The target is a DUF4258 domain-containing protein from a Chloroflexota bacterium.

Target sequence: MRFRKLSRDRVVQVTTAPEEIISAKGERYFAQSRFREKGKEYLLRALVEKTKDKLIVVTVYPTSKVRKYWRGGPK

Starting antibody Fv, with the heavy chain (HC) and light chain (LC) each numbered sequentially: VH: DVQLVESGGGLVQPGGSRKLSCAASGFTFSDYRMHWVRQAPEKGLEWVAYILIYGGRSYYADTVKGRFTISRDNPKNTLFLQMTSLRSEDTAMYYCARDSLSQDGAFTSMDVWGAGTTVTVSS VL: DIQLTQSPASLAVSLGQRVTISCRASESVDFGDLSFLQWYQQKPGQPPKLLIYAASNLHSGVPARFSGSGSGTDFSLNIHPVEEDDIAMYFCQQDLLDPVTFGGGTKLEIK

Predicted structure:
């Protein structure tokens, strides 16, 4: 709903194998990964809720404001 | 009709304990996340705790963490708040509230509230 | 914690007037184009009642004279025209980050 022109593969990757995870509320967290498209770097950010047996993707969006949100966190 | 009815309030001494109940009817209780929210006399709303649909995972405001326990009995359509080590600042009307049912689970929109039950902590 | 500051703390208006209540967050309550900001009405002696979710979506059964707007850190609840039934406290609430927090409330009276 909240993302457009995003590849399904990128959405699956950021939700299952994110570069960074940042706690938000309860079982919700921000999952984010950098990617490049047409020579430009972007950050894909997903709001994810972990349930007992699945992940629910609340919304996903790309941003060019990588430095604003990128923490440089663990690998 | 969708309804939530709190009970178990009353007068209690500082350091005491009290267990609140919230009886739910008119909806499938086990499908909903549930909250406790309190309001001290002549004050605003303060979120206290919520509990997920399954697994018993629960989350608390810092002001009550370690002293209060939220729980649910889904077969009995009942939400609970076990309060211990009560302080005068815990004096409030306690509401139970249903988090809106959403398959996408997007927002904490408390769309159904009970009428509340009053806990007064006084010596 | 995300603090929500409402203004004014109280106001009195004539029937039929427009009311705007402000809610300012200490940090953004947005994620992408979603705003995690709700509005509640609490009439005297009653529990709160959901009016608006996600900044601008009217909850079922809420009259169209209520509307919400804003994004990021700045949000508004608008009531036009104000009716006698609107005498209440109004609260904003965020649920982007733990803990869930409410604004301090705005009391609306009819003069």
């Amino acid at each position: 709903m909240r993302f457009r022109k995003l590849s399904r593969d990128r959405v699956v990757q950021v939700t299952t194998a994110p570069e960074e995870i940042i706690s938000a509320k309860g079982e919700r967290y921000f999952a984010q990964s950098r990617f490049r498209e047409k020579g430009k770097e972007y950050l894909l950010r997903a709001l994810v809720e972990k349930t007992k047996d699945k992940l629910i993707v609340v919304t996903v969006y790309p941003t060019s404001k990588v430095r604003k949100y990128w923490r440089g966190g663990p690998k | 009709d969708v309804q939530l009815v709190e009970s178990g309030g009353g007068l209690v001494q500082p350091g005491g304990s009290r267990k609140l109940s919230c009886a739910a009817s008119g909806f499938t209780f086990s499908d909903y996340r549930m909250h406790w929210v309190r309001q001290a006399p002549e004050k605003g709303l303060e979120w206290v705790a919520y509990i997920l649909i399954y697994g018993g995972r629960s989350y608390y405001a810092d002001t009550v963490k370690g002293r209060f326990t939220i729980s649910r009995d889904n077969p009995k359509n009942t939400l609970f708040l076990q309060m211990t080590s009560l302080r005068s600042e815990d004096t409030a009307m306690y509401y139970c509230a249903r988090d809106s049912l959403s398959q996408d689970g997007a927002f904490t929109s408390m769309d159904v509230w009970g009428a509340g039950t009053t806990v007064t902590v006084s010596s | 914690d995300i603090q929500l500051t409402q203004s004014p703390a109280s106001l009195a208006v004539s029937l039929g007037q427009r009311v705007t209540i402000s809610c300012r967050a200490s940090e953004s309550v947005d994620f992408g184009d979603l705003s995690f900001l709700q509005w509640y009405q609490q009439k005297p002696g009653q529990p709160p009642k959901l009016l608006i979710y996600a900044a601008s979506n009217l909850h079922s059964g809420v009259p169209a004279r209520f509307s919400g707007s804003g994004s990021g850190t700045d949000f508004s609840l608008n009531i036009h025209p104000v009716e006698e039934d609107d005498i209440a406290m109004y609260f904003c609430q965020q649920d982007l980050l733990d803990p869930v927090t409410f604004g301090g409330g705005t009391k609306l009276e009819i003069k």

All structures and outcomes here were computed, so calling a substitution beneficial or deleterious reflects a prediction and not a measured affinity.

The first design made D98N in LC CDR3 and was predicted to be strongly deleterious. LC Asp98 had rested against target Lys25 and hydrogen bonded to the backbones of target Ala24 and Gly26. With asparagine, no reliable complex emerged. Since the two side chains are nearly the same size, the carboxylate's charge or hydrogen bonding pattern probably mattered. The starting design remained the running best.

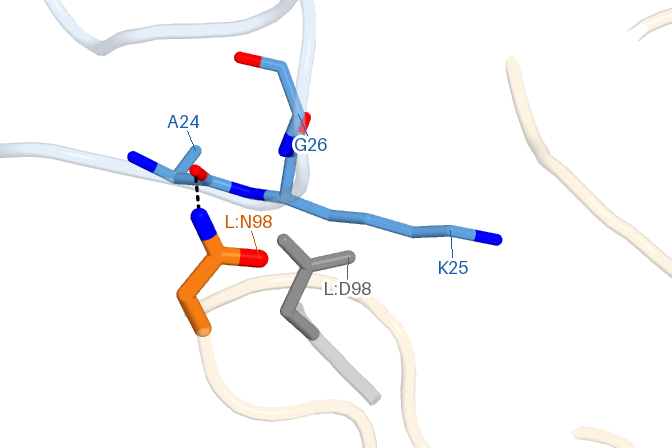
LC D98N is shown with the old side chain in gray, the new one in orange, and target Ala24, Lys25 and Gly26 in blue. Here and below, any dashes link polar atoms that lie close in one sampled model; only those that persist from model to model count as bonds in the text.

F31W, in LC CDR1, was also predicted to be highly deleterious. LC Phe31 had nestled against a patch formed by target Phe30, Arg45, Ala46, Leu47, Thr59 and Tyr61. The tryptophan design could not be placed with confidence, perhaps because the larger indole did not fit where the phenyl ring had.

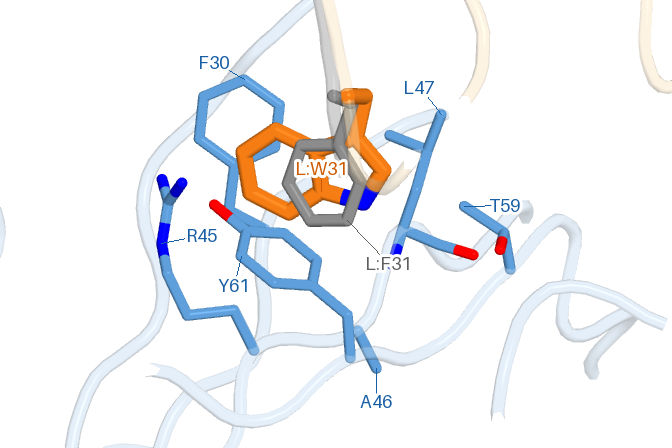
LC F31W is overlaid on the earlier pose, with target Phe30, Arg45, Ala46, Leu47, Thr59 and Tyr61.

For T108Y in HC CDR3, the prediction was strongly beneficial. HC Thr108 had hydrogen bonded to target Lys25, whereas the tyrosine lay against target Arg28 and Glu49 and hydrogen bonded to the glutamate. Target Lys25 found new partners, making a salt bridge with HC Asp99 and a backbone hydrogen bond with LC Leu96. HC Arg33 also no longer sat close to the like charge of target Arg28. The gain plausibly came from both the ring's longer reach and these rearrangements. This design became the running best.

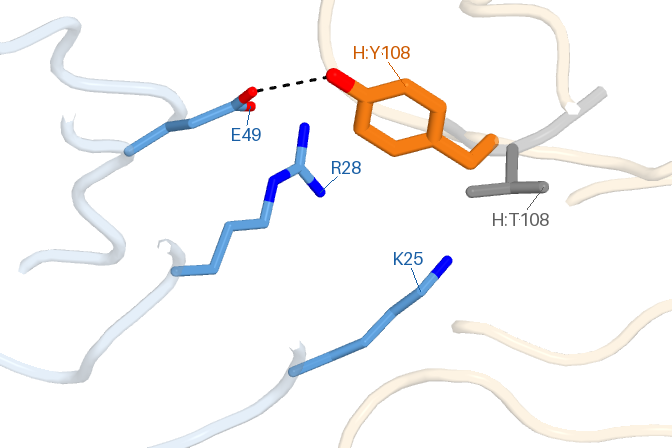
HC T108Y is shown with target Lys25, Arg28 and Glu49.

On that background, LC D98W was predicted to be severely deleterious. The aspartate had still been holding target Ala24, Lys25 and Gly26, and its replacement left no dependable pose. Tryptophan's bulk may have hurt, but the earlier asparagine result suggested that losing the carboxylate was enough.

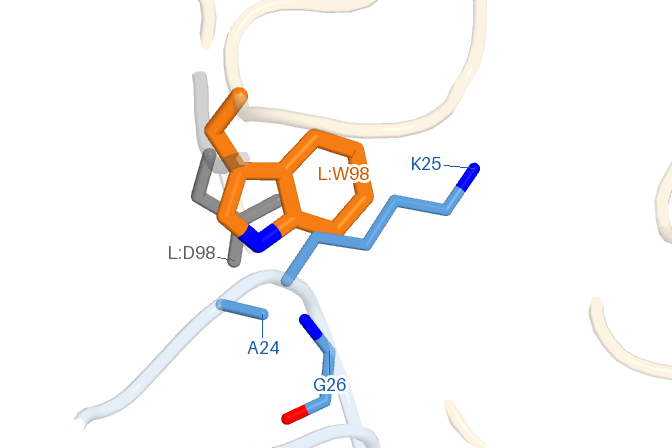
LC D98W appears beside target Ala24, Lys25 and Gly26.

The next design combined HC Y108F with D95F in LC CDR3, and was predicted to be very deleterious. HC Tyr108 had hydrogen bonded to target Glu49, and LC Asp95 had formed a salt bridge with target Lys25. A phenylalanine side chain can do neither. The binding mode became uncertain, and the cost could not be divided between the substitutions.

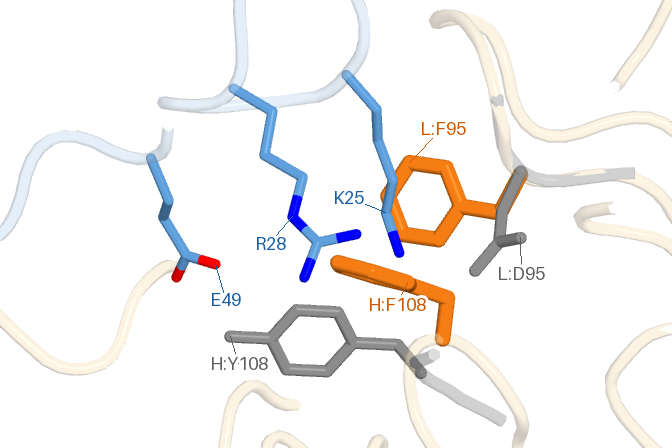
HC Y108F and LC D95F are laid onto the earlier pose, with target Lys25, Arg28 and Glu49.

A large deleterious effect was predicted for Y50F in HC CDR2. The ring still touched target Lys25 and Gly26, but the hydrogen bond to the Gly26 backbone went with the hydroxyl. HC Asp99 also lost its salt bridge to target Lys25, HC Tyr108 left target Glu49 and touched that lysine, and HC Arg33 again approached target Arg28. The hydroxyl therefore seemed to help keep a wider polar network aligned.

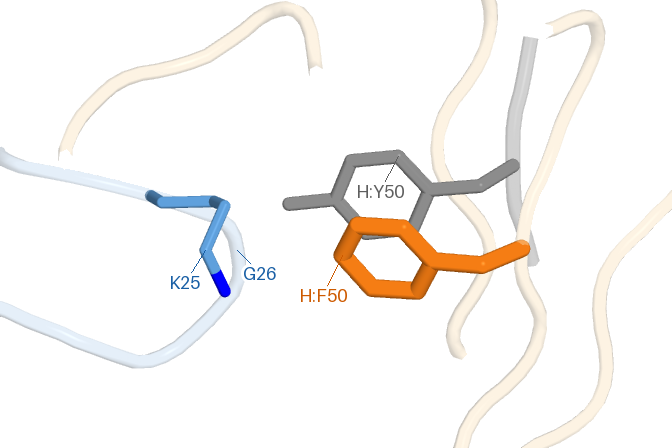
HC Y50F is shown against target Lys25 and Gly26.

Together, F107R in HC CDR3 and G32Y in LC CDR1 were predicted to be strongly deleterious. HC residue 107 only grazed target Arg28 before and after, while LC Tyr32 made fuller contact with target Tyr61 than the glycine had. However, HC Gly105 and Ala106 lost their backbone hydrogen bonds to target Arg28, and HC Tyr108 lost its bond to target Glu49. Either substitution may have displaced HC CDR3, outweighing the added packing.

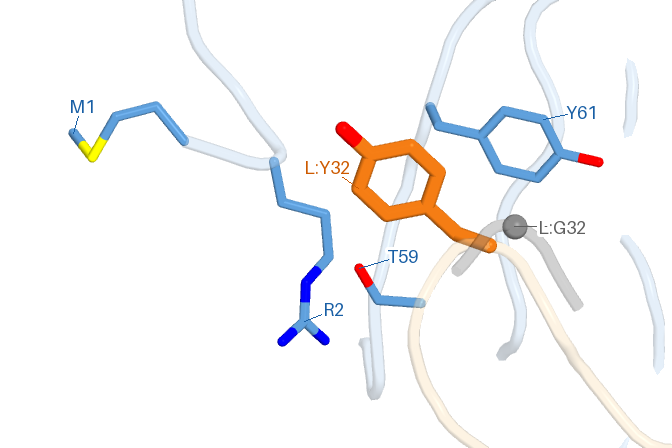
LC G32Y is shown with target Met1, Arg2, Thr59 and Tyr61.

Pairing Y54P in HC CDR2 with LC D98R gave a highly deleterious prediction. HC Tyr54 had leaned on target Thr51 and Lys52, and LC Asp98 on target Lys25. No convincing complex was found afterward. Proline could have distorted its loop, and arginine would have put a positive charge beside the lysine, but neither effect was isolated.

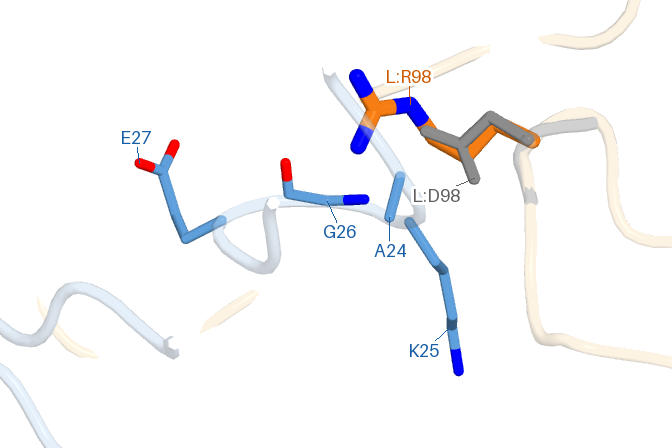
LC D98R is superimposed on the earlier pose, with target Ala24, Lys25, Gly26 and Glu27.

LC F31Y was predicted to be deleterious by a wide margin. It added only a hydroxyl to the ring seated among target Phe30, Leu47, Tyr61 and their neighbors, yet the Fv no longer had a well-defined placement. The patch may have offered neither room nor a hydrogen bond partner for that polar group.

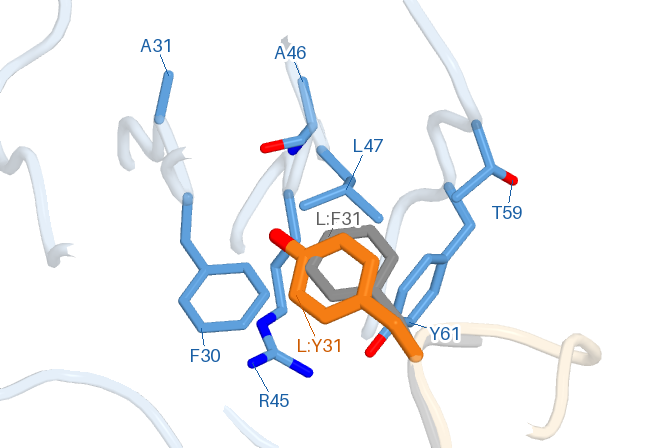
LC F31Y is shown among target Phe30, Ala31, Arg45, Ala46, Leu47, Thr59 and Tyr61.

A design carrying HC Y59N and HC Y108Q was predicted to be severely deleterious. HC Tyr59, in CDR2, had touched target Gly26 and hydrogen bonded to target Glu27, while HC Tyr108 had spanned target Arg28 and Glu49. The new design lacked a trustworthy pose. Amides can still form hydrogen bonds, so the reach or flat surface of one or both rings was probably what was missing.

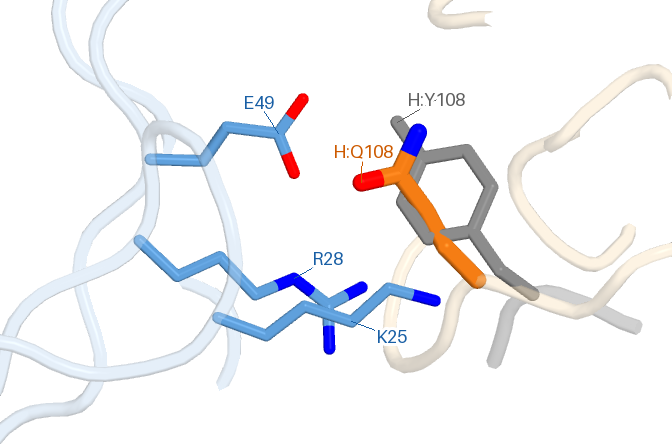
HC Y108Q appears with target Lys25, Arg28 and Glu49.

The prediction for R33L in HC CDR1 plus LC F31E was strongly deleterious. HC Arg33 had formed a salt bridge with target Glu49, although it also lay near the positive target Lys25. Leucine could not keep that bridge, and glutamate at LC 31 offered a charge to the largely hydrophobic patch the phenyl ring had covered. Either could explain why no reliable arrangement emerged.

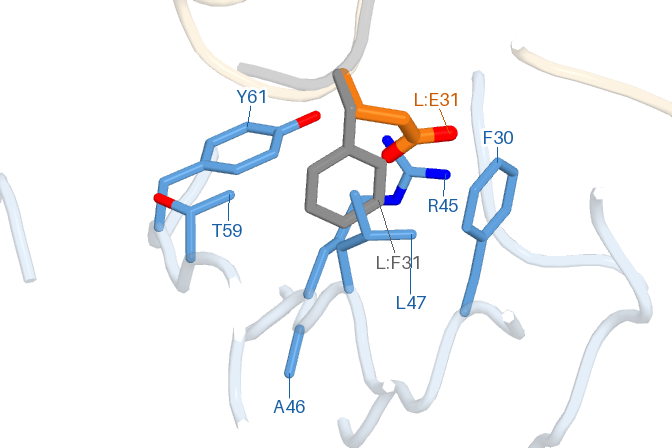
LC F31E is overlaid on the earlier pose, with target Phe30, Arg45, Ala46, Leu47, Thr59 and Tyr61.

On its own, F36E in LC CDR1 was predicted to be highly deleterious. LC Phe36 had rested on target Leu47, and the glutamate design could not be positioned with any certainty. A carboxylate is a poor partner for leucine, so this spot likely needed a nonpolar surface.

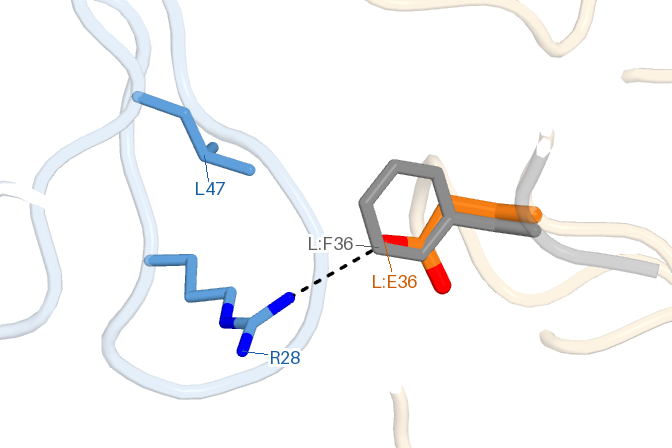
LC F36E is shown near target Arg28 and Leu47.

I53T in HC CDR2, made together with A106K in HC CDR3, was predicted to be beneficial. HC residue 53 had no consistent contact with the target in either form. HC Lys106 kept the backbone hydrogen bond to target Arg28 and added packing against target Val58, presumably through its long aliphatic stem. Meanwhile, HC Tyr54 lost contact with target Thr51. The new packing was a plausible source of the gain, though an indirect effect of the threonine could not be excluded. Both substitutions joined HC T108Y in the running best.

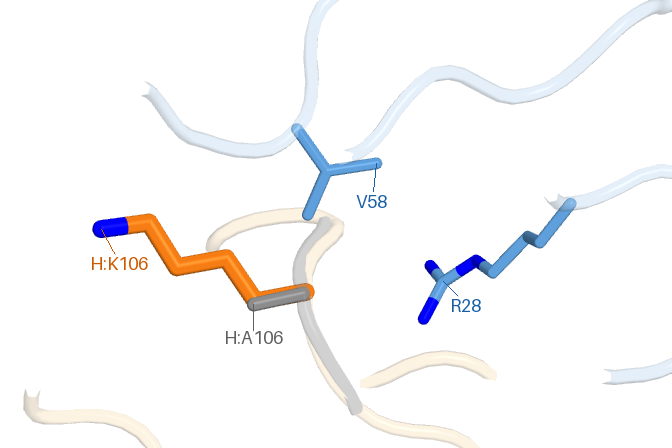
HC A106K is shown with target Arg28 and Val58.

Made from that design, HC G105L with LC D95T was predicted to be very deleterious. The backbone of HC Gly105, in CDR3, had hydrogen bonded to target Arg28, and LC Asp95 had paired with target Lys25. No clear binding mode remained. Leucine may have disfavored a loop shape open to glycine, and threonine lacked the charge for a salt bridge.

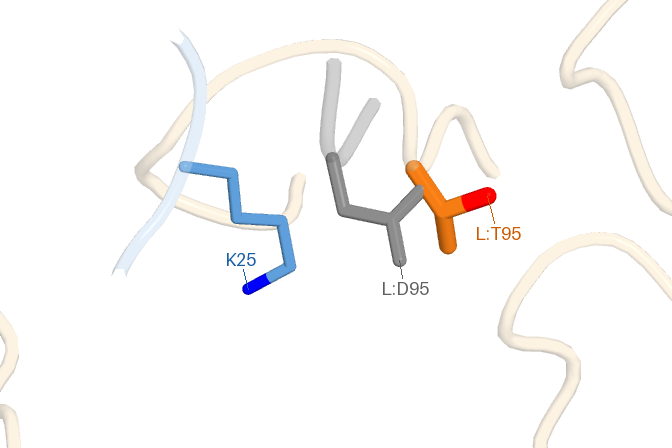
LC D95T appears beside target Lys25.

For LC F31L, the predicted effect was large and deleterious. Leucine still touched target Phe30, Leu47, Thr59 and Tyr61, but did not reach target Arg45 or Ala46. A new contact between LC Val100 and target Lys25 did not compensate. Taken with the tryptophan and tyrosine results, this suggested that the patch favored phenylalanine's particular shape as well as its hydrophobicity.

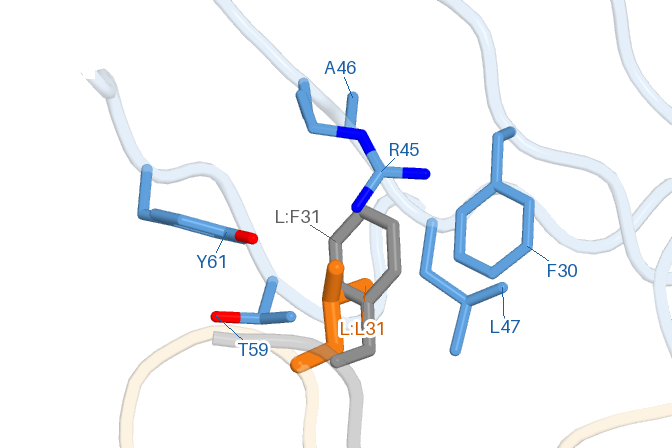
LC F31L is shown with target Phe30, Arg45, Ala46, Leu47, Thr59 and Tyr61.

Combining HC Y50S and LC D98I was predicted to be strongly deleterious. Both original residues had hydrogen bonded to the backbone of target Gly26, and neither replacement did. HC Ser50 made no lasting target contact, while LC Ile98 stayed against target Lys25 and formed a backbone hydrogen bond with target Ala24. The bonds from HC Tyr59 to target Glu27 and from LC Leu96 to target Lys25 also disappeared, and HC Arg33 came close to that lysine's like charge. The pair appeared to unsettle contacts all around this turn.

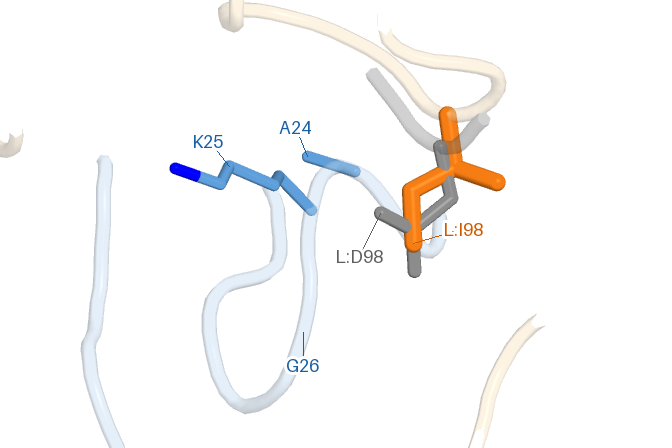
LC D98I is shown next to target Ala24, Lys25 and Gly26.

A design with D95G and L97I, both in LC CDR3, was predicted to be severely deleterious. LC Asp95 had made its salt bridge to target Lys25, and LC Leu97 had lain against target Ala24 and Phe30. The complex could no longer be modelled reliably. Glycine removed the charge and may have loosened the loop, while isoleucine's different branching may have spoiled the packing.

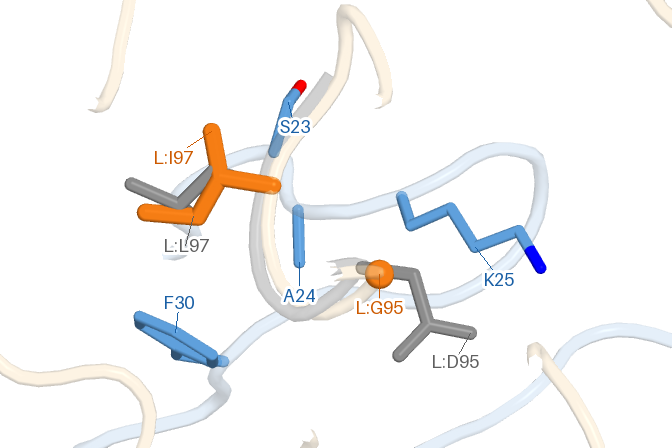
LC L97I and LC D95G are laid onto the earlier pose, with target Ser23, Ala24, Lys25 and Phe30.

The best design overall carried HC I53T, A106K and T108Y, with the LC unchanged. Its interface was modelled with confidence, and the set was predicted to be strongly beneficial relative to the start.

Its sequence: VH: DVQLVESGGGLVQPGGSRKLSCAASGFTFSDYRMHWVRQAPEKGLEWVAYILTYGGRSYYADTVKGRFTISRDNPKNTLFLQMTSLRSEDTAMYYCARDSLSQDGKFYSMDVWGAGTTVTVSS VL: DIQLTQSPASLAVSLGQRVTISCRASESVDFGDLSFLQWYQQKPGQPPKLLIYAASNLHSGVPARFSGSGSGTDFSLNIHPVEEDDIAMYFCQQDLLDPVTFGGGTKLEIK

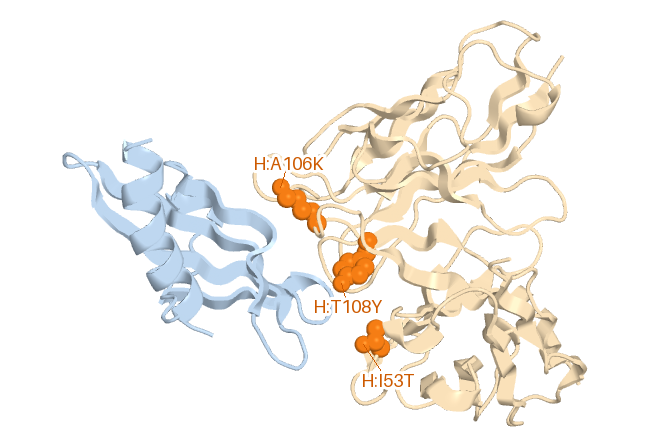
The whole final complex is shown with the target in pale blue, the binder in pale orange, and side chains that differ from the start as orange spheres.

For this target, the predictions favored a binder that surrounded the turn at target Lys25, Gly26 and Glu27 with polar partners. Aspartates at HC 99 and LC 95 paired with the lysine, HC Tyr50 and LC Asp98 hydrogen bonded to the glycine backbone, and HC Arg57 and Tyr59 met the glutamate. Single substitutions gave the clearest support for keeping the hydroxyl at HC 50 and the carboxylate at LC 98.

On the target's strands, they favored phenylalanine at LC 31 for the patch around target Phe30, Leu47 and Tyr61, with nonpolar LC Phe36 alongside. Tyrosine at HC 108, spanning target Arg28 and Glu49, was the only gain traced to one substitution. Nearby, HC Arg33 paired with target Glu49 and the backbone at HC 105 and 106 held target Arg28. Lysine at HC 106, reaching target Val58, was favored too, though it was tested only with HC Thr53.

The predictions argued against removing the acids around target Lys25, putting charge against target Leu47, or trading the hydrogen bonds of HC CDR3 for packing elsewhere. Even conservative swaps at HC 50, LC 31 and LC 98 carried large predicted costs. The favored designs kept those anchors and extended HC CDR3 side chains onto neighboring target surface.